Sequence changes in a minibinder against septicolysin

The surface of septicolysin covered by this binder is built mainly from helices. The longest stretch belongs to a helix near the start of the chain, where small alanines alternate with glutamate, glutamine and arginine. Beside it lie a short arginine- and aspartate-bearing segment and a late helix that offers a tryptophan. The target is the actinomycete protein septicolysin, possibly only one domain of it, and the binder is a 91-residue minibinder that meets it mostly through β-strands and their loops. Both the structures and the effects of the sequence changes are computed with a structure prediction model, not measured. Each mutant is built on the current lead, which gives way only to a mutant predicted to be better.

Target sequence: MKLAEALARRAELTQRFQELRGRAVASARHQEGDQPDEDPGELLAEAERVAAELEELMARINATNLATEVEPGLTVTRALARRDVLRLRRDLRVDLADAGSVGQGGRFGRSEIKSVSSVDVRALRHDADALAAELRALDSRLQATNWTTEVVDG
Starting binder sequence: DEKIIKYENGMIFVRKNSIVVIFGQDAYVVSPYGDGFMVTVEEVNIGRVVSEYKLTFEEAEKFIDKEIDDPEIRETVKEALKILKEKKKSQ

A model of the two together, with the target as the first chain:
């Protein structure tokens, strides 16, 4: 099974669990003298079977991510962490540049108190763009790895 | 019954009761739900659900048109959606 196939199956099982939860909750009560559309006990039992398959598949995916390199010296596990931190670093610089670009300070009617930027907005935006480019490159390598990697046994 | 369709920038997994589209960094899962469909969007490698929708068939088609830029992938997903709708009728 390819890693992309396992990821698709995990996504399917995750949605299936959400679906079963919604149906079970909707059938938790009914009007006296009526029947529920579905048996919440059967829905719960099916949700438990889905949860067990999901746990097994998550373990296999995690083991595969640790054993697979998107490039020499960089495992999928490490690359995913780097991607998430790159997003944080980029977003911080965007937010800080936006805040540093916002308007004049407050007024109290008697005098104007001017605000000035405490940051180099242009440098922050340049750095954010470089981080975004690095993020796109890493995402591209991750995507390629998903299509070419065989899942290991968990 | 089940099949995998590979494209340059994505994959489509046609299952018995769902369609999974992996395109770029997103996974879209579409399955019958009530009188319509449930659509979930997740970050593909992490598996974190970022959006969940309950849509009619027509709304699901519009969602696909909006979210998928590639015309070939779009048409393939819409064909698969029609098949899934027809299977729901026969069940």
């Amino acid at each position: 099974m390819k890693l992309a196939e396992a990821l698709a199956r995990r996504a399917e099982l995750t949605q299936r669990f959400q679906e079963l939860r919604g149906r079970a909750v909707a059938s938790a009560r009914h009007q006296e003298g009526d029947q529920p559309d579905e048996d919440p006990g059967e829905l719960l039992a099916e949700a438990e079977r889905v949860a067990a398959e999901l746990e097994e598949l998550m373990a296999r995916i995690n083991a595969t991510n640790l054993a697979t390199e998107v490039e020499p010296g960089l495992t999928v596990t490490r690359a995913l962490a780097r991607r998430d931190v790159l997003r944080l670093r980029r977003d911080l610089r965007v937010d800080l540049a936006d805040a540093g670009s916002v308007g004049q300070g407050g007024r109290f009617g008697r005098s104007e108190i001017k605000s000035v930027s405490s940051v180099d907005v242009r440098a922050l935006r340049h750095d954010a763009d470089a981080l975004a480019a690095e993020l796109r490159a890493l995402d591209s390598r991750l995507q390629a790895t998903n299509w070419t990697t065989e899942v290991v046994d968990g | 019954d089940e099949k995998i369709i590979k494209y340059e920038n994505g994959m489509i997994f046609v299952r018995k009761n769902s369609i999974v589209v992996i395109f770029g960094q997103d996974a879209y899962v579409v399955s019958p739900y009530g009188d319509g469909f449930m659509v979930t969007v997740e970050e593909v490698n992490i598996g974190r659900v970022v959006s969940e929708y309950k849509l009619t068939f027509e709304e699901a088609e519009k969602f696909i048109d909006k979210e998928i830029d590639d015309p070939e992938i779009r048409e393939t997903v819409k064909e698969a959606l029609k098949i899934l709708k027809e299977k729901k009728k026969s069940q």

In the starting design, binder residues Phe13, Val20 and Ile22 lie against target Ala8, while Val29, Ser31 and Thr40 gather around target Gln15. This design is the first current lead.

The first mutant combines phenylalanine 13 to tyrosine, on strand 2, with glutamine 25 to lysine, in a loop. The pair is predicted to destabilize the complex severely, and no reliable arrangement remains from which to read contacts. In the lead, Phe13 packs against target Glu5 and Ala8, and Gln25 hydrogen-bonds to target Arg87 and Asp139. Lysine's positive charge near Arg87 may contribute, but the pair does not separate the two effects.

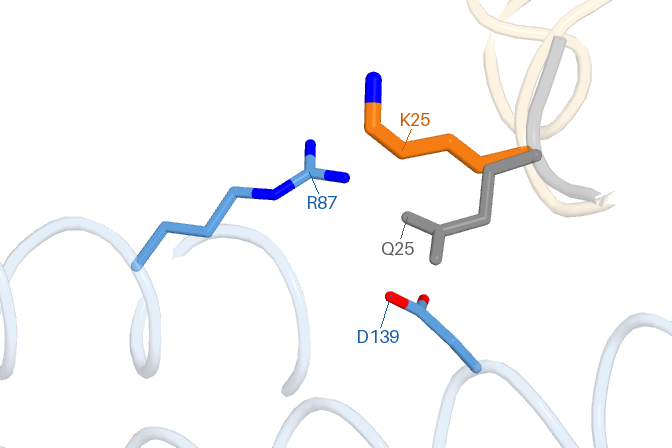
Glutamine 25 to lysine, with the old side chain gray, the new one orange and target Arg87 and Asp139 blue; the mutant is laid onto the earlier pose. In every panel, a dashed line is a polar contact in that particular model; only those that persist from model to model count as bonds in the text.

In the next mutant, the single replacement is glutamine 25 to asparagine. It is predicted to boost binding, and it becomes the current lead. The hydrogen bonds to target Arg87 and Asp139 give way to one with target Arg83. Asparagine keeps the neutral amide on a shorter side chain, which probably suits this charged patch.

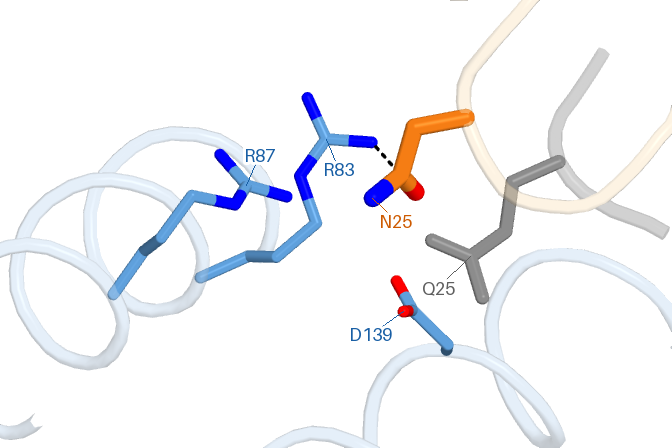
Glutamine 25 to asparagine, near target Arg83, Arg87 and Asp139.

Isoleucine 22 to leucine, on strand 3, is joined by glutamate 42 to tyrosine, on strand 5. Together they are predicted to diminish binding. Leu22 leaves target Ala8 for Ala4 and Trp147, and Tyr42 adds Thr14 and Gln15 to the old contact with Ala11. Elsewhere, however, binder Lys6 loses Trp147, Tyr33 loses Glu19 and Met38 loses its backbone hydrogen bond to Gln15. The larger tyrosine may gain its contacts at its neighbors' expense.

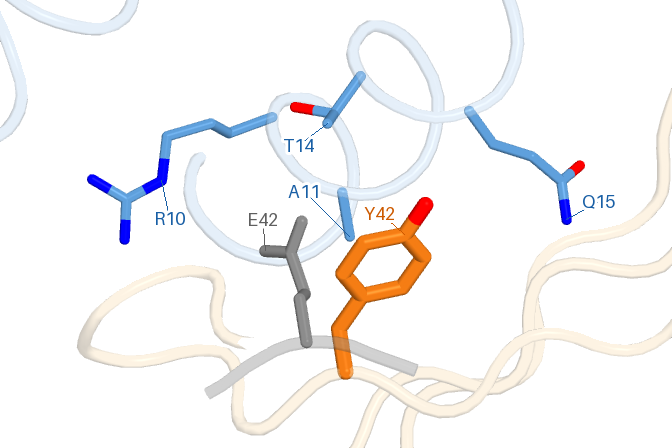
Glutamate 42 to tyrosine, beside target Arg10, Ala11, Thr14 and Gln15.

Another mutant carries asparagine 9 to aspartate, in a loop, and valine 29 to leucine, on strand 4. A large loss of stability is predicted for the complex, with no dependable pose. Asn9 had hydrogen-bonded to target Gln143, and Val29 had packed against target Ala11, Glu12 and Gln15. Leucine's extra bulk or aspartate's new charge could be at fault; the pair cannot say which.

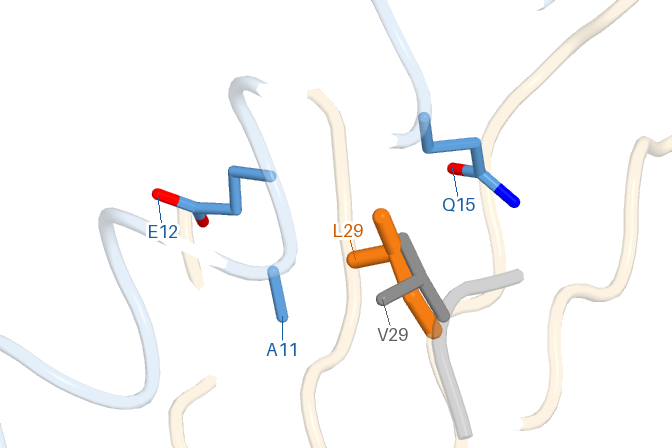
Valine 29 to leucine, by target Ala11, Glu12 and Gln15.

Two loop residues change next: glutamate 8 to methionine and tyrosine 33 to tryptophan. This mutant is predicted to destabilize the complex. Glu8 only grazes target Gln143, and Met8 finds no lasting contact; Trp33 rests on target Glu19 just as Tyr33 did. These contacts do not account for the loss.

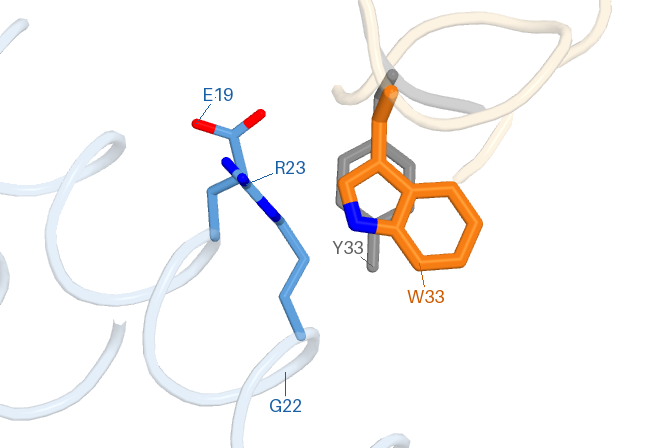
Tyrosine 33 to tryptophan, near target Glu19, Gly22 and Arg23.

Lysine 88 to leucine lies on helix 2, away from the target. The replacement is nevertheless predicted to diminish binding. Neither side chain has a lasting target contact. Elsewhere, Glu42 gains a salt bridge with target Arg10, while Glu43 loses one with Arg83 and Asn45 loses its backbone hydrogen bond to Arg10. The mixed changes give no clear cause.

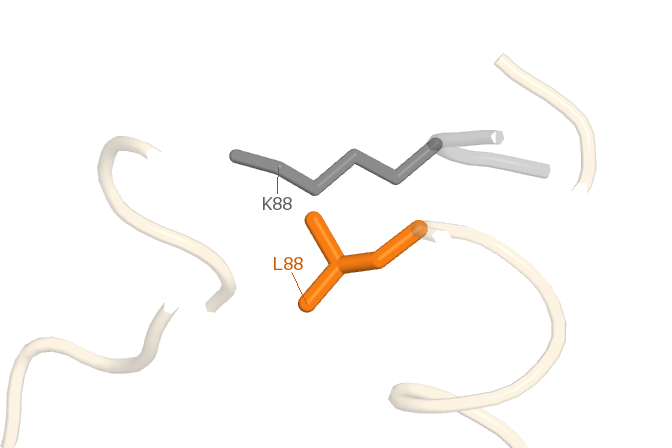
Lysine 88 to leucine, with no target residue close enough to be drawn.

On strand 5, threonine 40 to methionine is tested alone. It is predicted to destabilize the complex strongly, and the pose is no longer trustworthy. Thr40 both packs against target Gln15 and hydrogen-bonds to it. Methionine's side chain is longer and lacks a hydroxyl, a likely reason for the loss.

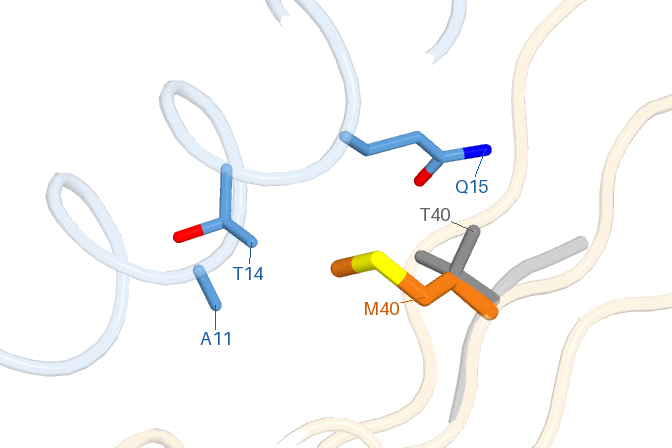
Threonine 40 to methionine, around target Ala11, Thr14 and Gln15.

Serine 18 to arginine, in a loop, accompanies glutamate 42 to alanine. Binding is predicted to diminish greatly. Arg18 exchanges Ser18's hydrogen bond to target Glu12 for packing there, a hydrogen bond to Gln15 and a salt bridge with Glu19, but it also sits close to the like-charged Arg16. Ala42 loses the contact with target Ala11. That repulsion and the shortened side chain may both matter.

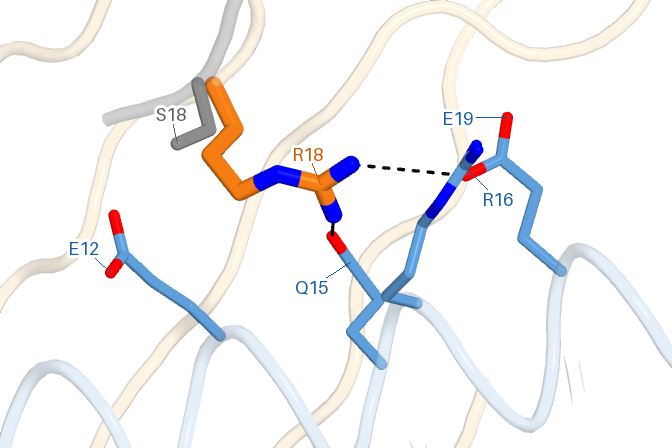
Serine 18 to arginine, among target Glu12, Gln15, Arg16 and Glu19.

Methionine 38 to lysine, on strand 5, is again a lone replacement. It is predicted to destabilize the complex. Met38 packs on target Gln15 and Glu19 and makes a backbone hydrogen bond to Gln15; Lys38 keeps only the packing on Gln15. A charged side chain probably covers this surface less well than a greasy one.

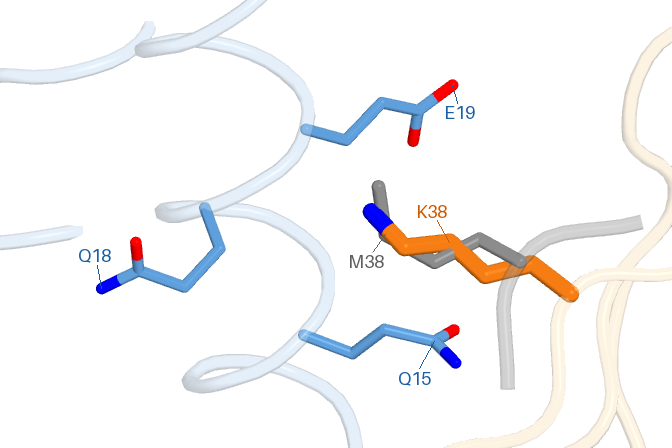
Methionine 38 to lysine, by target Gln15, Gln18 and Glu19.

The following mutant joins valine 29 to alanine with serine 31 to aspartate, both on strand 4. A severe drop in binding is predicted, again without a usable pose. Val29 had packed on target Ala11, Glu12 and Gln15, and Ser31 had hydrogen-bonded to Gln15. Aspartate brings negative charge towards target Glu12 and Glu19, which may be unfavorable, though alanine's smaller size may matter too.

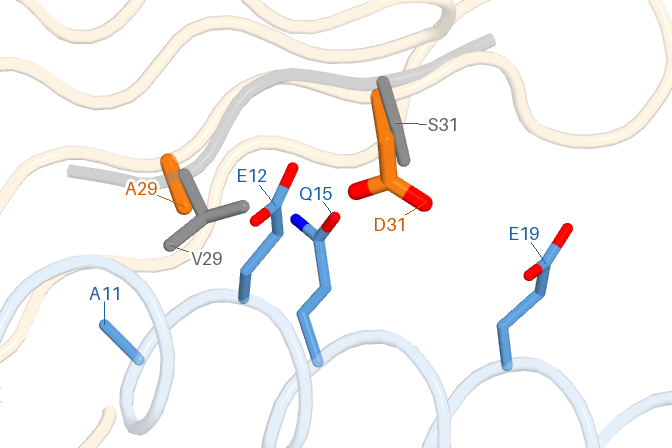
Valine 29 to alanine and serine 31 to aspartate, near target Ala11, Glu12, Gln15 and Glu19; the mutant is laid onto the earlier pose.

Isoleucine 4 to lysine, on strand 1, and isoleucine 22 to valine make up another pair. Predicted stability is essentially unchanged, so the current lead stays. Lys4 still packs on target Glu5 and Trp147 and adds a salt bridge with Glu5; Val22 keeps Ala8 and reaches Leu7. The pose shifts, and Asn9 gains contacts with target Asp139 and Ser140 as Ser18 loses its hydrogen bond to Glu12. Gains and losses may roughly cancel.

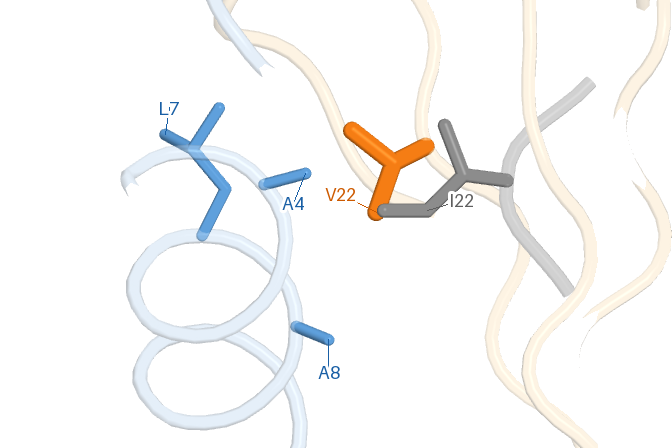
Isoleucine 22 to valine, facing target Leu7, Ala8 and Ala4.

Strand 3 now receives two replacements, valine 20 to alanine and isoleucine 22 to arginine. They are predicted to destabilize the complex severely, and the pose becomes unreliable. Both original residues pack on target Ala8, and Val20 also touches Glu12. A long, charged arginine is probably a poor fit against small alanines, but the alanine replacement may add to the loss.

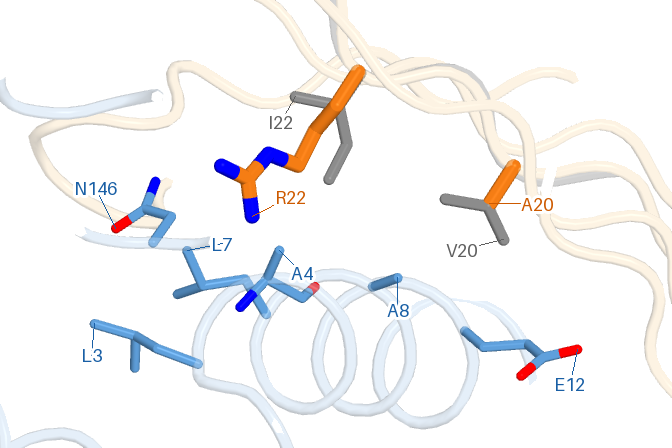
Valine 20 to alanine and isoleucine 22 to arginine, near target Leu3, Ala4, Leu7, Ala8, Glu12 and Asn146; the mutant is laid onto the earlier pose.

Phenylalanine 13 to methionine comes with arginine 15 to tryptophan, in the loop after strand 2. The mutant is predicted to bind about as well as the current lead, which is kept. Met13 retains the packing on target Glu5 and Ala8. Trp15 gives up a salt bridge with target Glu12 but packs on it and on Arg9, so broad contact may offset the lost charge pairing.

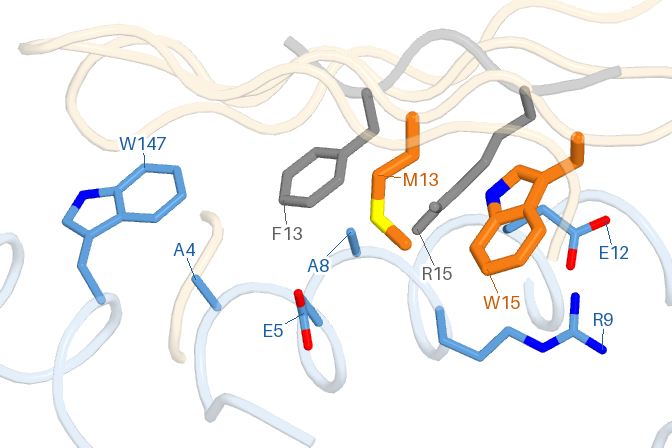
Phenylalanine 13 to methionine and arginine 15 to tryptophan, by target Ala4, Glu5, Ala8, Arg9, Glu12 and Trp147.

Next, valine 44 to proline, in a loop, is paired with valine 49 to leucine, on strand 6. The pair is predicted to stabilize the complex by a large margin and becomes the current lead. Pro44 loses the backbone hydrogen bond to target Arg10, while the longer Leu49 packs on Thr14, which Val49 merely grazed. The pose also shifts: Tyr7 gains a backbone hydrogen bond to target Gln143, and Glu8 packs on and hydrogen-bonds to Ser140. Leucine's added reach may help, but the credit cannot be divided.

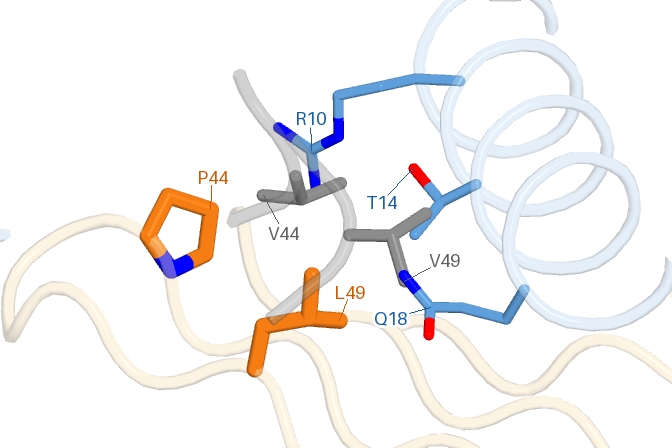
Valine 44 to proline and valine 49 to leucine, near target Arg10, Thr14 and Gln18; the old binder is laid onto the new pose.

Phenylalanine 13 to tyrosine returns, this time with glutamate 42 to asparagine. The combination is predicted to diminish binding. Tyr13 hydrogen-bonds to the backbone of target Ala4 and keeps Ala8, but loses the packing on Trp147. Glu42 had a salt bridge with target Arg10 and a hydrogen bond to Thr14; Asn42 barely reaches Thr14. Losing the charge that pairs with Arg10 is a plausible cost.

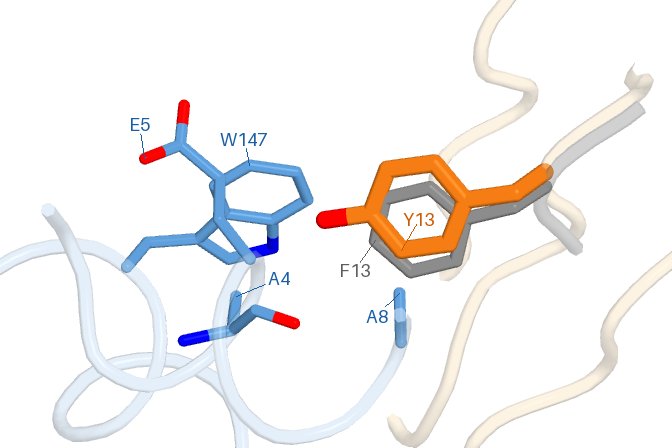
Phenylalanine 13 to tyrosine, around target Ala4, Glu5, Ala8 and Trp147.

Methionine 11 to serine, on strand 2, and valine 20 to isoleucine form the next mutant. It is predicted to boost binding and replaces the current lead. Ser11 gives up packing on target Ala4 but hydrogen-bonds to Gln143 and Trp147; Ile20 keeps Ala8 and adds Glu12. A small polar residue in one place and a slightly larger greasy one in the other may both help, though neither is tested alone.

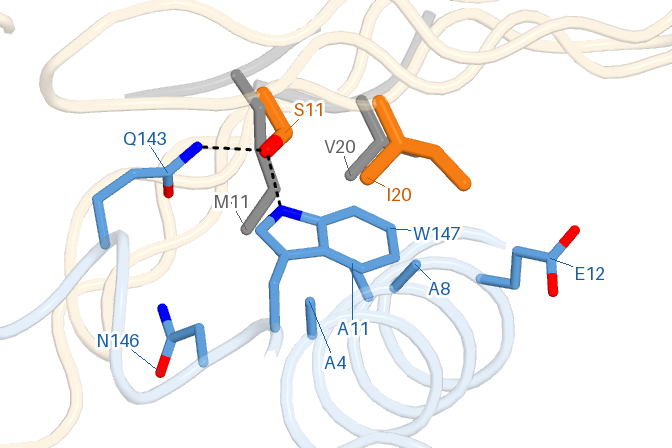
Methionine 11 to serine and valine 20 to isoleucine, near target Ala4, Ala8, Ala11, Glu12, Gln143, Asn146 and Trp147.

Lysine 6 to arginine, on strand 1, is a single replacement. It leaves predicted binding practically unchanged, and the lead stands. Either side chain packs on target Trp147, and both are long and positively charged, which probably explains the match.

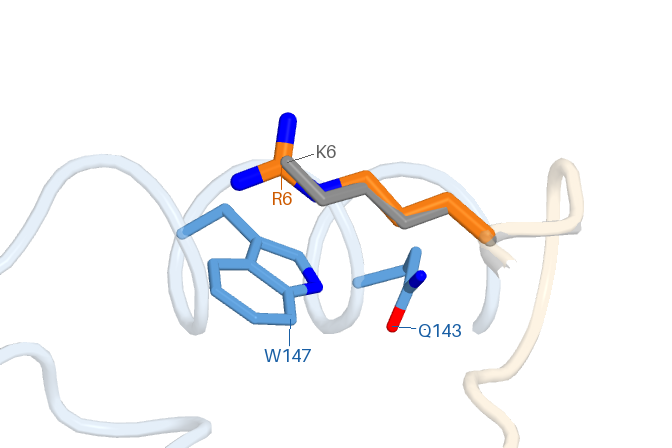
Lysine 6 to arginine, beside target Gln143 and Trp147.

Isoleucine 20 to valine, with asparagine 45 to lysine in a loop, is predicted to destabilize the complex. Val20 still touches target Ala8 and Glu12, and Lys45 packs on Leu80 and Ala81 where Asn45 only skimmed them. Yet Asn25 loses its hydrogen bond to target Arg10. Valine's smaller greasy surface may also count, but the pair leaves this open.

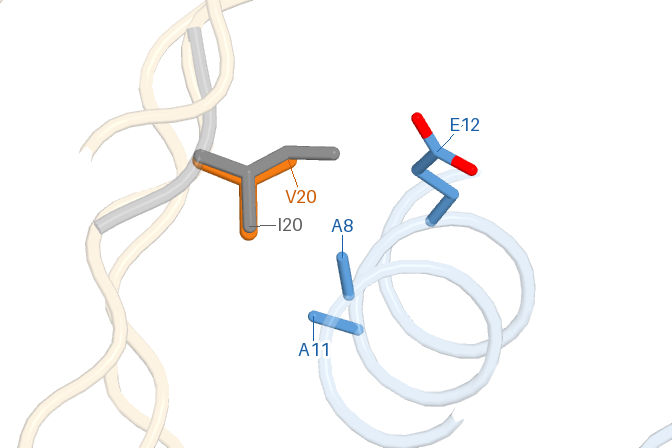
Isoleucine 20 to valine, against target Ala8, Ala11 and Glu12.

The best design overall is therefore the lead carrying asparagine 25, proline 44, leucine 49, serine 11 and isoleucine 20. It is predicted to bind far better than the starting design.

Best binder sequence: DEKIIKYENGSIFVRKNSIIVIFGNDAYVVSPYGDGFMVTVEEPNIGRLVSEYKLTFEEAEKFIDKEIDDPEIRETVKEALKILKEKKKSQ

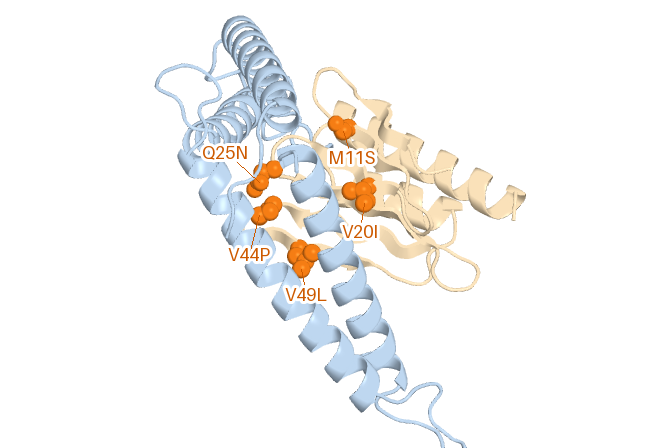
The whole complex, with the target pale blue, the binder pale orange and the side chains that differ from the start shown as orange spheres.

For this target, the predictions favor a greasy center with selective polar contacts around it. Against target Ala8, binder position 20 appears to want isoleucine, and position 22 a compact aliphatic residue: valine is tolerated, whereas leucine and arginine appear only in losing pairs. Position 13 accepts phenylalanine or methionine, while tyrosine fares badly in both its pairs. Around target Gln15, threonine 40 and methionine 38 have the clearest support, since their replacements were tested alone; valine 29 also seems best kept, as both larger and smaller residues accompany large losses. Glutamate 42 can pair with target Arg10, and all three of its replacements fall in losing pairs. At the edges, asparagine 25 suits the charged patch, serine 11 can hydrogen-bond near target Trp147, and position 6 needs a long, positive side chain. What the predictions advise against is unmatched charge beside the alanines, loss of the hydroxyl facing Gln15, and the assumption that a residue far from the target, such as lysine 88, is free to change.